# Antibody substitutions at a helical surface of a TfoX/Sxy family protein

The binder, an antibody Fv, covers a largely helical surface of a TfoX/Sxy family protein from a Rhodocyclaceae bacterium, where leucines and glycines lie among charged side chains. All structures and binding effects described here are computed, and none has been tested experimentally.

Target: MSAPAPNTGPLEHLPNLGPKSAAWLAQVGIRDTATLRALGVEEALRRLLAAGMNPSLNLAYALHAGLDGRHWQSLGPEERSGLILLMDGLRAARRDAAADRAD

Starting design: VH: EVQLQQSGTVLARPGTSVKMSCKASGYTFRSYWMHWVKQRPGQGLEWIGSIYLYDGSTNYKQKFKGKAKLTAVTSASTAYMEVNSLTNEDSAVYYCTRTVHRYILMYWGQGTLVTVSA VL: DIQMTQTTSSLSASLGDRVTIGCRASQDISDYLNWYQQKPDGAVRLLIYYATKLYSGVPSRFSGSGSGTHFSLTISNLEQEDIGTYFCHQTMSLPSTFGSGTKLEIK

Predicted complex (target, then binder):
Amino acid sequence: MSAPAPNTGPLEHLPNLGPKSAAWLAQVGIRDTATLRALGVEEALRRLLAAGMNPSLNLAYALHAGLDGRHWQSLGPEERSGLILLMDGLRAARRDAAADRAD
Amino acid sequence: EVQLQQSGTVLARPGTSVKMSCKASGYTFRSYWMHWVKQRPGQGLEWIGSIYLYDGSTNYKQKFKGKAKLTAVTSASTAYMEVNSLTNEDSAVYYCTRTVHRYILMYWGQGTLVTVSA
Amino acid sequence: DIQMTQTTSSLSASLGDRVTIGCRASQDISDYLNWYQQKPDGAVRLLIYYATKLYSGVPSRFSGSGSGTHFSLTISNLEQEDIGTYFCHQTMSLPSTFGSGTKLEIK
Repeated sequence: MSAPAPNTGPLEHLPNLGPKSAAWLAQVGIRDTATLRALGVEEALRRLLAAGMNPSLNLAYALHAGLDGRHWQSLGPEERSGLILLMDGLRAARRDAAADRAD
Repeated sequence: EVQLQQSGTVLARPGTSVKMSCKASGYTFRSYWMHWVKQRPGQGLEWIGSIYLYDGSTNYKQKFKGKAKLTAVTSASTAYMEVNSLTNEDSAVYYCTRTVHRYILMYWGQGTLVTVSA
Repeated sequence: DIQMTQTTSSLSASLGDRVTIGCRASQDISDYLNWYQQKPDGAVRLLIYYATKLYSGVPSRFSGSGSGTHFSLTISNLEQEDIGTYFCHQTMSLPSTFGSGTKLEIK
């Protein structure tokens, strides 16, 4: 049974997040759990994509579950479907922005 | 499982106010937006506004500014909508919905029926 | 505000039919178009997002098409459970807006 998710502290202390993911988030201004909760999963992922990073669906699962103190493998089908939809939308928006930069 | 549980039917008189609730189940819903949608009988759907449950930030469709007030109790994962100065035009089913991305309304409550009659 | 037009307000069809419900936007909304189904009891669910993407758990007989200003929802092999009202919804700009709905009835 995982411990309750901390409200503050380093991102690496959340379940499912390791140093690589924490470093990516820090580069976009998300350095602790309180900031991640205030911005939410969508805005965190949007910032990573806008910064030229390529966050995976697994990272979306990790952020969502980690804020609840759960392992990402415990996510149910409805939660996973919502996060797939989220990533579809964010990637489409980034693709459209890249297409507008015709060289 | 994501569930949105709305408060029960309201019978109200013109000129009064109604406050309805929407309780979200789920541990991370405080980090997502909740939206409210109006449907008059036999009519289509109309977006009212949204609230971010974590900090209470709101957006409103212009016609509902001052008419609807969105609030939240973050620790209870509950959003509220108050509609003031009720008229017949306010008789409707009001839905709360939650999104994970912008305005794609993935999860819907069962609706709250408000009937305004003299 | 962007106006969404569903010119067909009600539609009658037989089980097994293929039906198409149209939706037009007053300006270009790219593919920022969703479809929702409202059952007779009032329950609402998401069917299609970004004009063509089928939401998880929605039967594959539902499909969406279009971009820009003209969009369609197609139901192949109509079943009794498909009775309800279908709404398009644009999310290109605020306020997001819905079409007036198309009520689908089974003969």

Numbering is sequential along each chain. Binder residues carry the prefix VH or VL, and unprefixed residues belong to the target. Each mutant is built on the running best, initially the starting design, and compared with it.

## The first heavy-chain loops and the central helix

With VH Y27→R + VH Y52→F + VL Y50→W in place, predicted binding falls. The mutant has no reliable pose, so its contacts are unknown. In the starting design, VH Y52 in CDR-H2 hydrogen-bonds to the backbone of R37, A38 and G40, which phenylalanine cannot do without a hydroxyl. That loss is a plausible cause, although tryptophan could also crowd G89, against which VL Y50 rests.

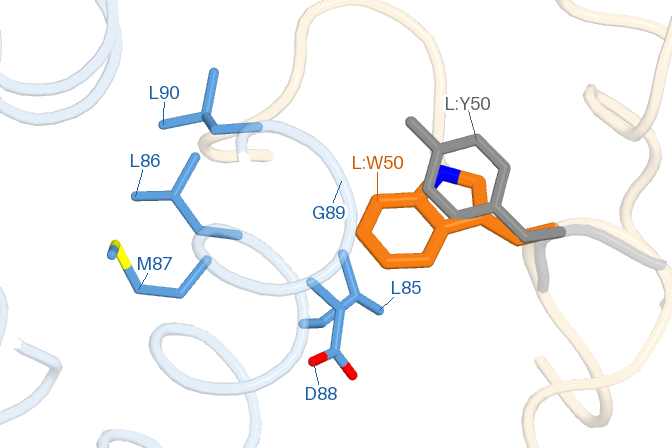
VL Y50→W near target L85–L90, with the mutant laid onto the earlier pose (old side chain gray, new one orange, target residues blue). These views use one predicted model apiece and draw its polar contacts as dashes; the text goes by what most predictions agree on, which may be fewer bonds.

The VH Y27→L + VH V100→Y variant probably binds much more strongly, and it becomes the running best. In CDR-H3, VH V100 touches G82 and L86, whereas the tyrosine reaches H64, G82 and L83. Glycine leaves room on a helix surface, and a large ring may fill it better. VH L27 makes no lasting contact, so the tyrosine is the likelier contributor, though it is not tested alone. The pose shifts, and VH H101 loses its hydrogen bond to E42.

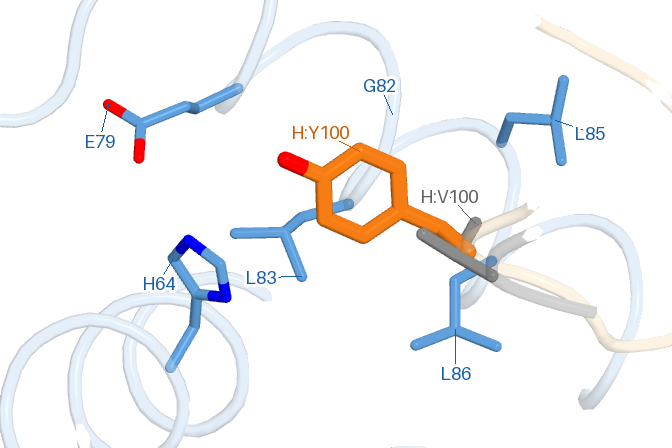
VH V100→Y beside target H64, G82, L83 and L86.

For the VH W33→Y + VH R102→E variant, the modeled interface binds worse. Neither residue at VH 33 has a steady contact. VH E102 keeps the backbone hydrogen bond to E42 and forms a salt bridge with R46, but it also brings a negative charge close to E42. Repulsion may outweigh the new pairing. VH H101 regains its bond to E42, while VH S31 and VH Y52 lose backbone bonds to R37 and A38.

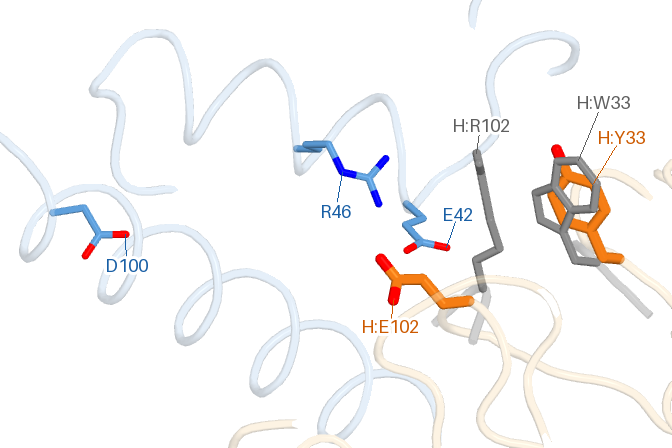
VH R102→E and VH W33→Y with target E42, R46 and D100.

## The heavy-chain rim

Mutant VH Y32→N + VH Y107→V shows diminished binding in the model. VH Y32 in CDR-H1 lies against V41 and H64 and hydrogen-bonds to H64, which the shorter asparagine only grazes. Valine at VH 107 gives up a hydrogen bond to the E78 backbone. Both substitutions sacrifice reach, and the bonds from VH T28 to D68 and VH S31 to R37 also disappear.

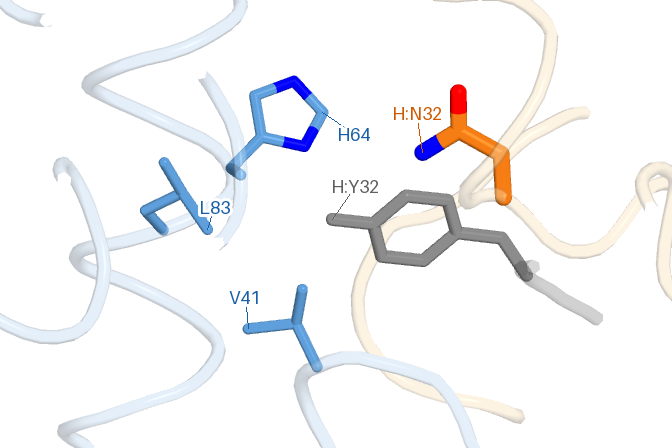
VH Y32→N near target V41, H64 and L83.

Binding under VH R30→Q + VH Y52→R + VL Y49→A is predicted to be impaired. Glutamine removes a positive charge near R37 and touches L67, which looks favorable. However, VH R52 loses all the tyrosine's hydrogen bonds to the R37–G40 backbone. In the framework, VL A49 still touches L85 but no longer bonds to D88. These losses probably dominate, despite a new salt bridge from VL K53 to D88 in the shifted pose.

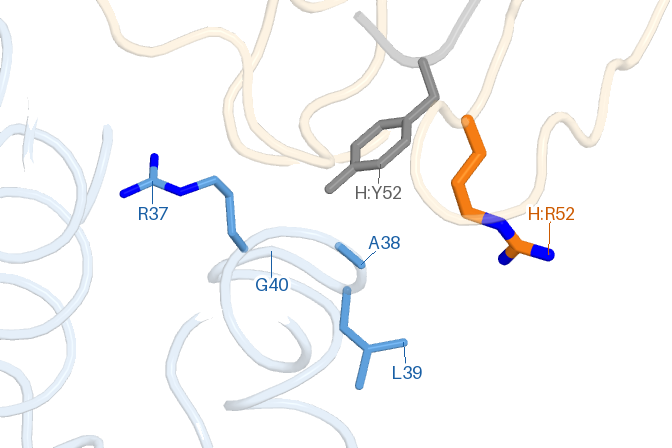
VH Y52→R beside target R37–G40.

## CDR-H3 and its neighbors

VH W33→R + VH Y100→V, compared with the running best, is predicted to reduce affinity sharply. No dependable pose emerges. Restoring valine presumably gives up the ring's reach to H64 and L83. VH W33 has no steady target contact, but replacing it with a charged residue could disturb the neighboring loops.

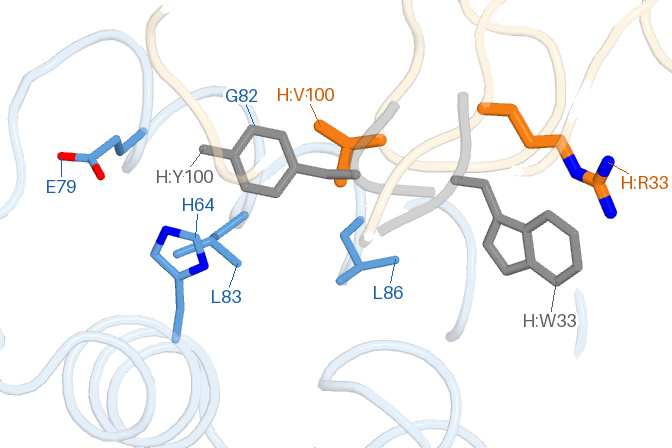
VH Y100→V and VH W33→R with target H64, G82, L83 and L86.

With VH R102→D + VH Y103→N in place, computed binding falls steeply, and the Fv cannot be placed with confidence. Aspartate would put a negative charge near E42, as glutamate does. VH Y103 has no regular target contact, though its replacement might alter the shape of CDR-H3.

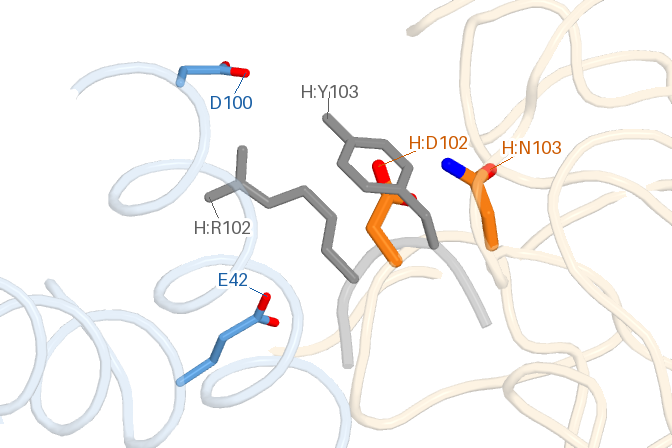
VH R102→D and VH Y103→N with target E42 and D100.

## The light-chain edge and CDR-H1

The VL Y55→K + VL S93→Q variant probably binds about as strongly, and the running best is unchanged. Lysine in CDR-L2 loses the tyrosine's contact with L85, and neither residue at VL 93 engages the target. As the pose shifts, VH M106 trades L85 for S81, and VL S56 loses its bond to S81. These peripheral contacts appear dispensable in this background.

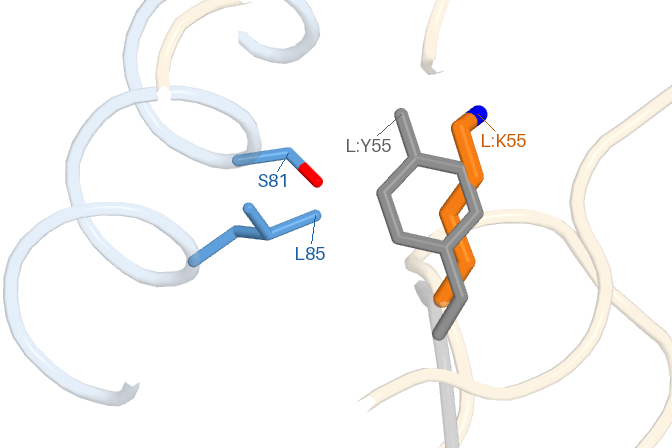
VL Y55→K near target S81 and L85.

For the VH Y32→N + VH Y107→K + VL K53→I variant, the interface is expected to bind worse. VH K107 exchanges a backbone hydrogen bond for a salt bridge with E78, a sensible charge match. However, VH N32 loses V41 and H64, VL I53 scarcely reaches D88, and the pose shifts. Both mutants carrying VH N32 fare worse, which suggests that the tyrosine matters.

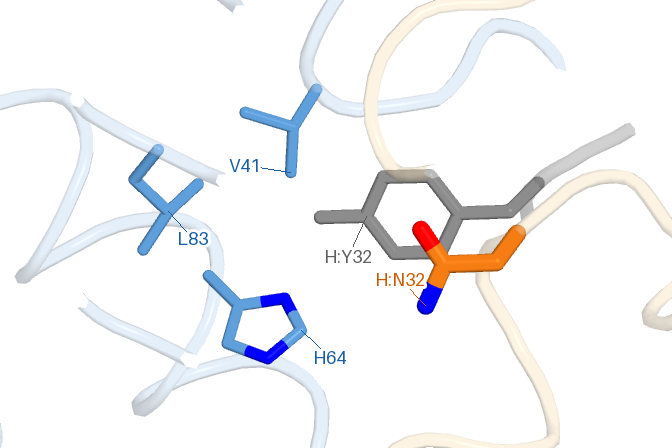
VH Y32→N with target V41, H64 and L83.

## Contacts across both chains

Mutant VH Y54→W + VH Y100→L + VL Y50→L shows enhanced predicted binding and becomes the running best. VH W54 keeps the contacts with R37 and A38, and VH L100 keeps G82 and L83 but loses H64. VL L50 lies against D88 and A92 instead of G89. In the shifted pose, CDR-L1 gains hydrogen bonds from VL S30 to R95 and from VL Y32 to the A92 backbone. The smaller leucine may let the light chain settle closer, but no substitution is isolated.

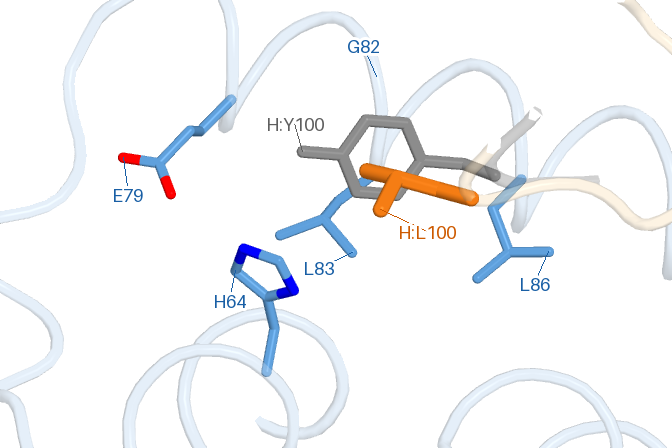
VH Y100→L beside target H64, G82, L83 and L86.

Binding under VH Y32→S + VH R102→D is predicted to be severely impaired, with no trustworthy pose. In this running best, VH R102 forms a salt bridge with E42, so aspartate would turn attraction into repulsion. Serine is also probably too short to replace the tyrosine against V41 and H64.

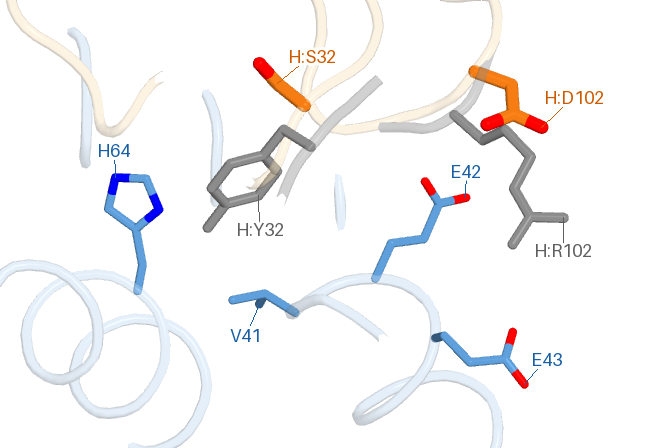
VH R102→D and VH Y32→S with target V41, E42, E43 and H64.

VL D31→Q + VL Y55→T, compared with the running best, is predicted to reduce affinity greatly. Neutral glutamine loses the aspartate's salt bridge with R95, and threonine loses contact with S81 and L85. Across the interface, VH Y32 and VH Y52 also lose hydrogen bonds. Because lysine at VL 55 is tolerated in an earlier background, the salt bridge is the stronger suspect.

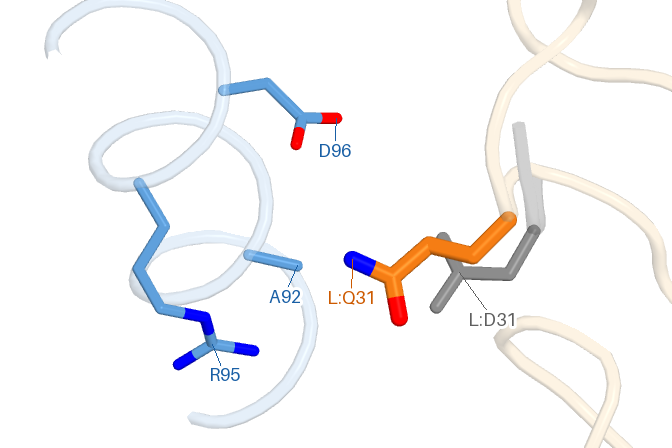
VL D31→Q near target A92, R95 and D96.

## The H64–L83 patch and CDR-L1

With VH W54→F + VH L100→Y in place, predicted binding rises, and this mutant becomes the running best. Phenylalanine covers R37 and A38 as tryptophan does. VH Y100 recovers H64 while retaining G82 and L83, which probably outweighs losing the VH Y52 bond to R37 and the VH H101 contact with L85. This suggests that the earlier gain does not depend on leucine at VH 100.

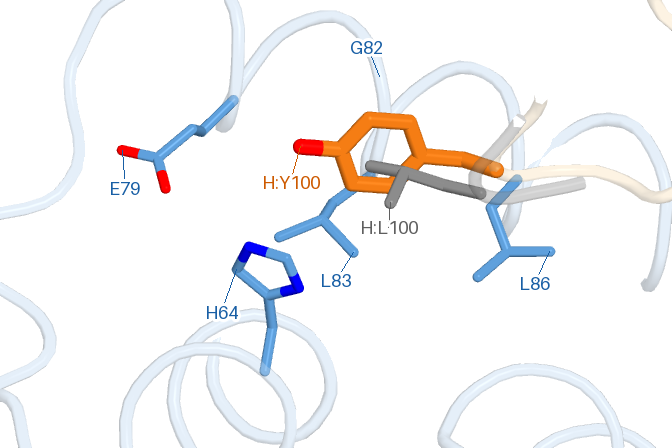
VH L100→Y beside target H64, G82, L83 and L86.

The VH Y100→T + VL Y32→L + VL Y49→R variant probably binds far less strongly, and its pose is unresolved. Threonine is probably too short to span H64 and L83, and leucine cannot reproduce the hydrogen bonds from VL Y32 to A92 and D96. Arginine might pair with D88, but it removes a ring that lies against L85. Any of these could contribute.

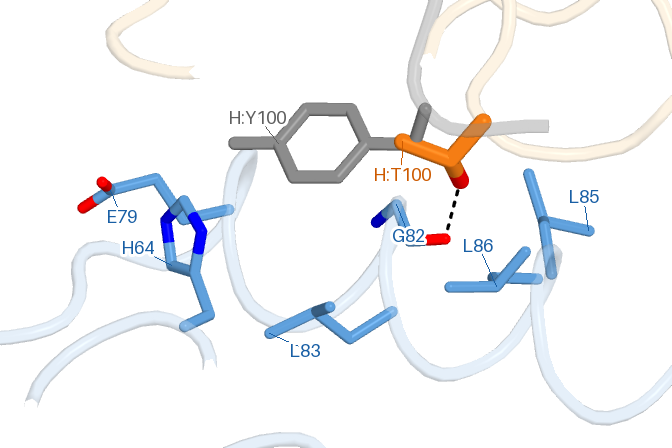
VH Y100→T near target H64, G82, L83, L85 and L86.

For the VH Y100→V + VL Y32→F variant, the modeled interface binds much worse. Valine again touches only G82 and L86. VL F32 contacts A92, A93, D96 and A99 but forms neither of the tyrosine's hydrogen bonds, and VL S30 loses its bond to R95. Wider nonpolar contact apparently fails to offset the losses on both chains.

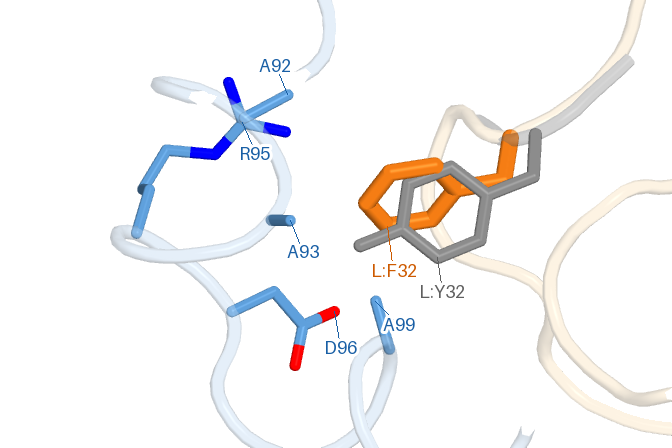
VL Y32→F with target A92, A93, R95, D96 and A99.

## What the target wants from a binder

The best design carries VH Y27→L + VH Y54→F + VH V100→Y + VL Y50→L. It has a confidently modeled interface and is predicted to bind far better than the start.

Final design: VH: EVQLQQSGTVLARPGTSVKMSCKASGLTFRSYWMHWVKQRPGQGLEWIGSIYLFDGSTNYKQKFKGKAKLTAVTSASTAYMEVNSLTNEDSAVYYCTRTYHRYILMYWGQGTLVTVSA VL: DIQMTQTTSSLSASLGDRVTIGCRASQDISDYLNWYQQKPDGAVRLLIYLATKLYSGVPSRFSGSGSGTHFSLTISNLEQEDIGTYFCHQTMSLPSTFGSGTKLEIK

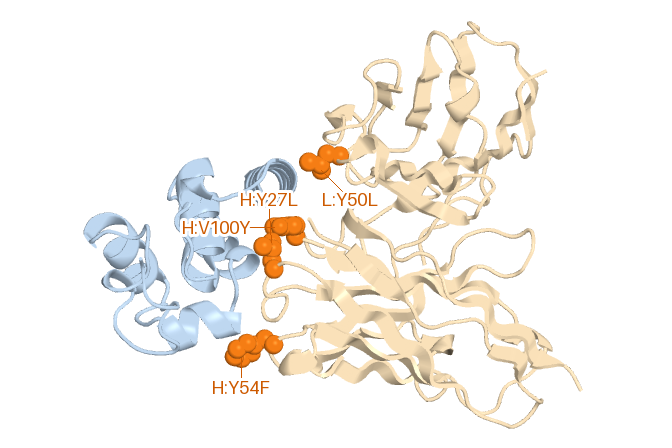
The final complex, with the target pale blue, the binder pale orange and side chains that differ from the start as orange spheres.

The predictions favor a large side chain at VH 100, preferably tyrosine, spanning H64, G82 and L83. Next to it, VH H101, VH I104 and VH M106 cover the nonpolar face around L85 and L86. Leucine at VL 50 suits D88 and A92, and an aromatic ring at VH 54 suits R37 and A38.

Around this center, the models favor tyrosines that supply both a ring and a hydrogen bond: VH Y32 at H64, VH Y52 at the A38–L39 backbone, VL Y49 at D88, and VL Y32 at A92 and D96. They also favor matched charges, with VL D31 facing R95 and VH R102 near E42.

They disfavor acidic residues at VH 102, short branched residues at VH 100, and replacements that remove those tyrosine hydroxyls. Every mutant combines substitutions, so these preferences are inferences from combined effects.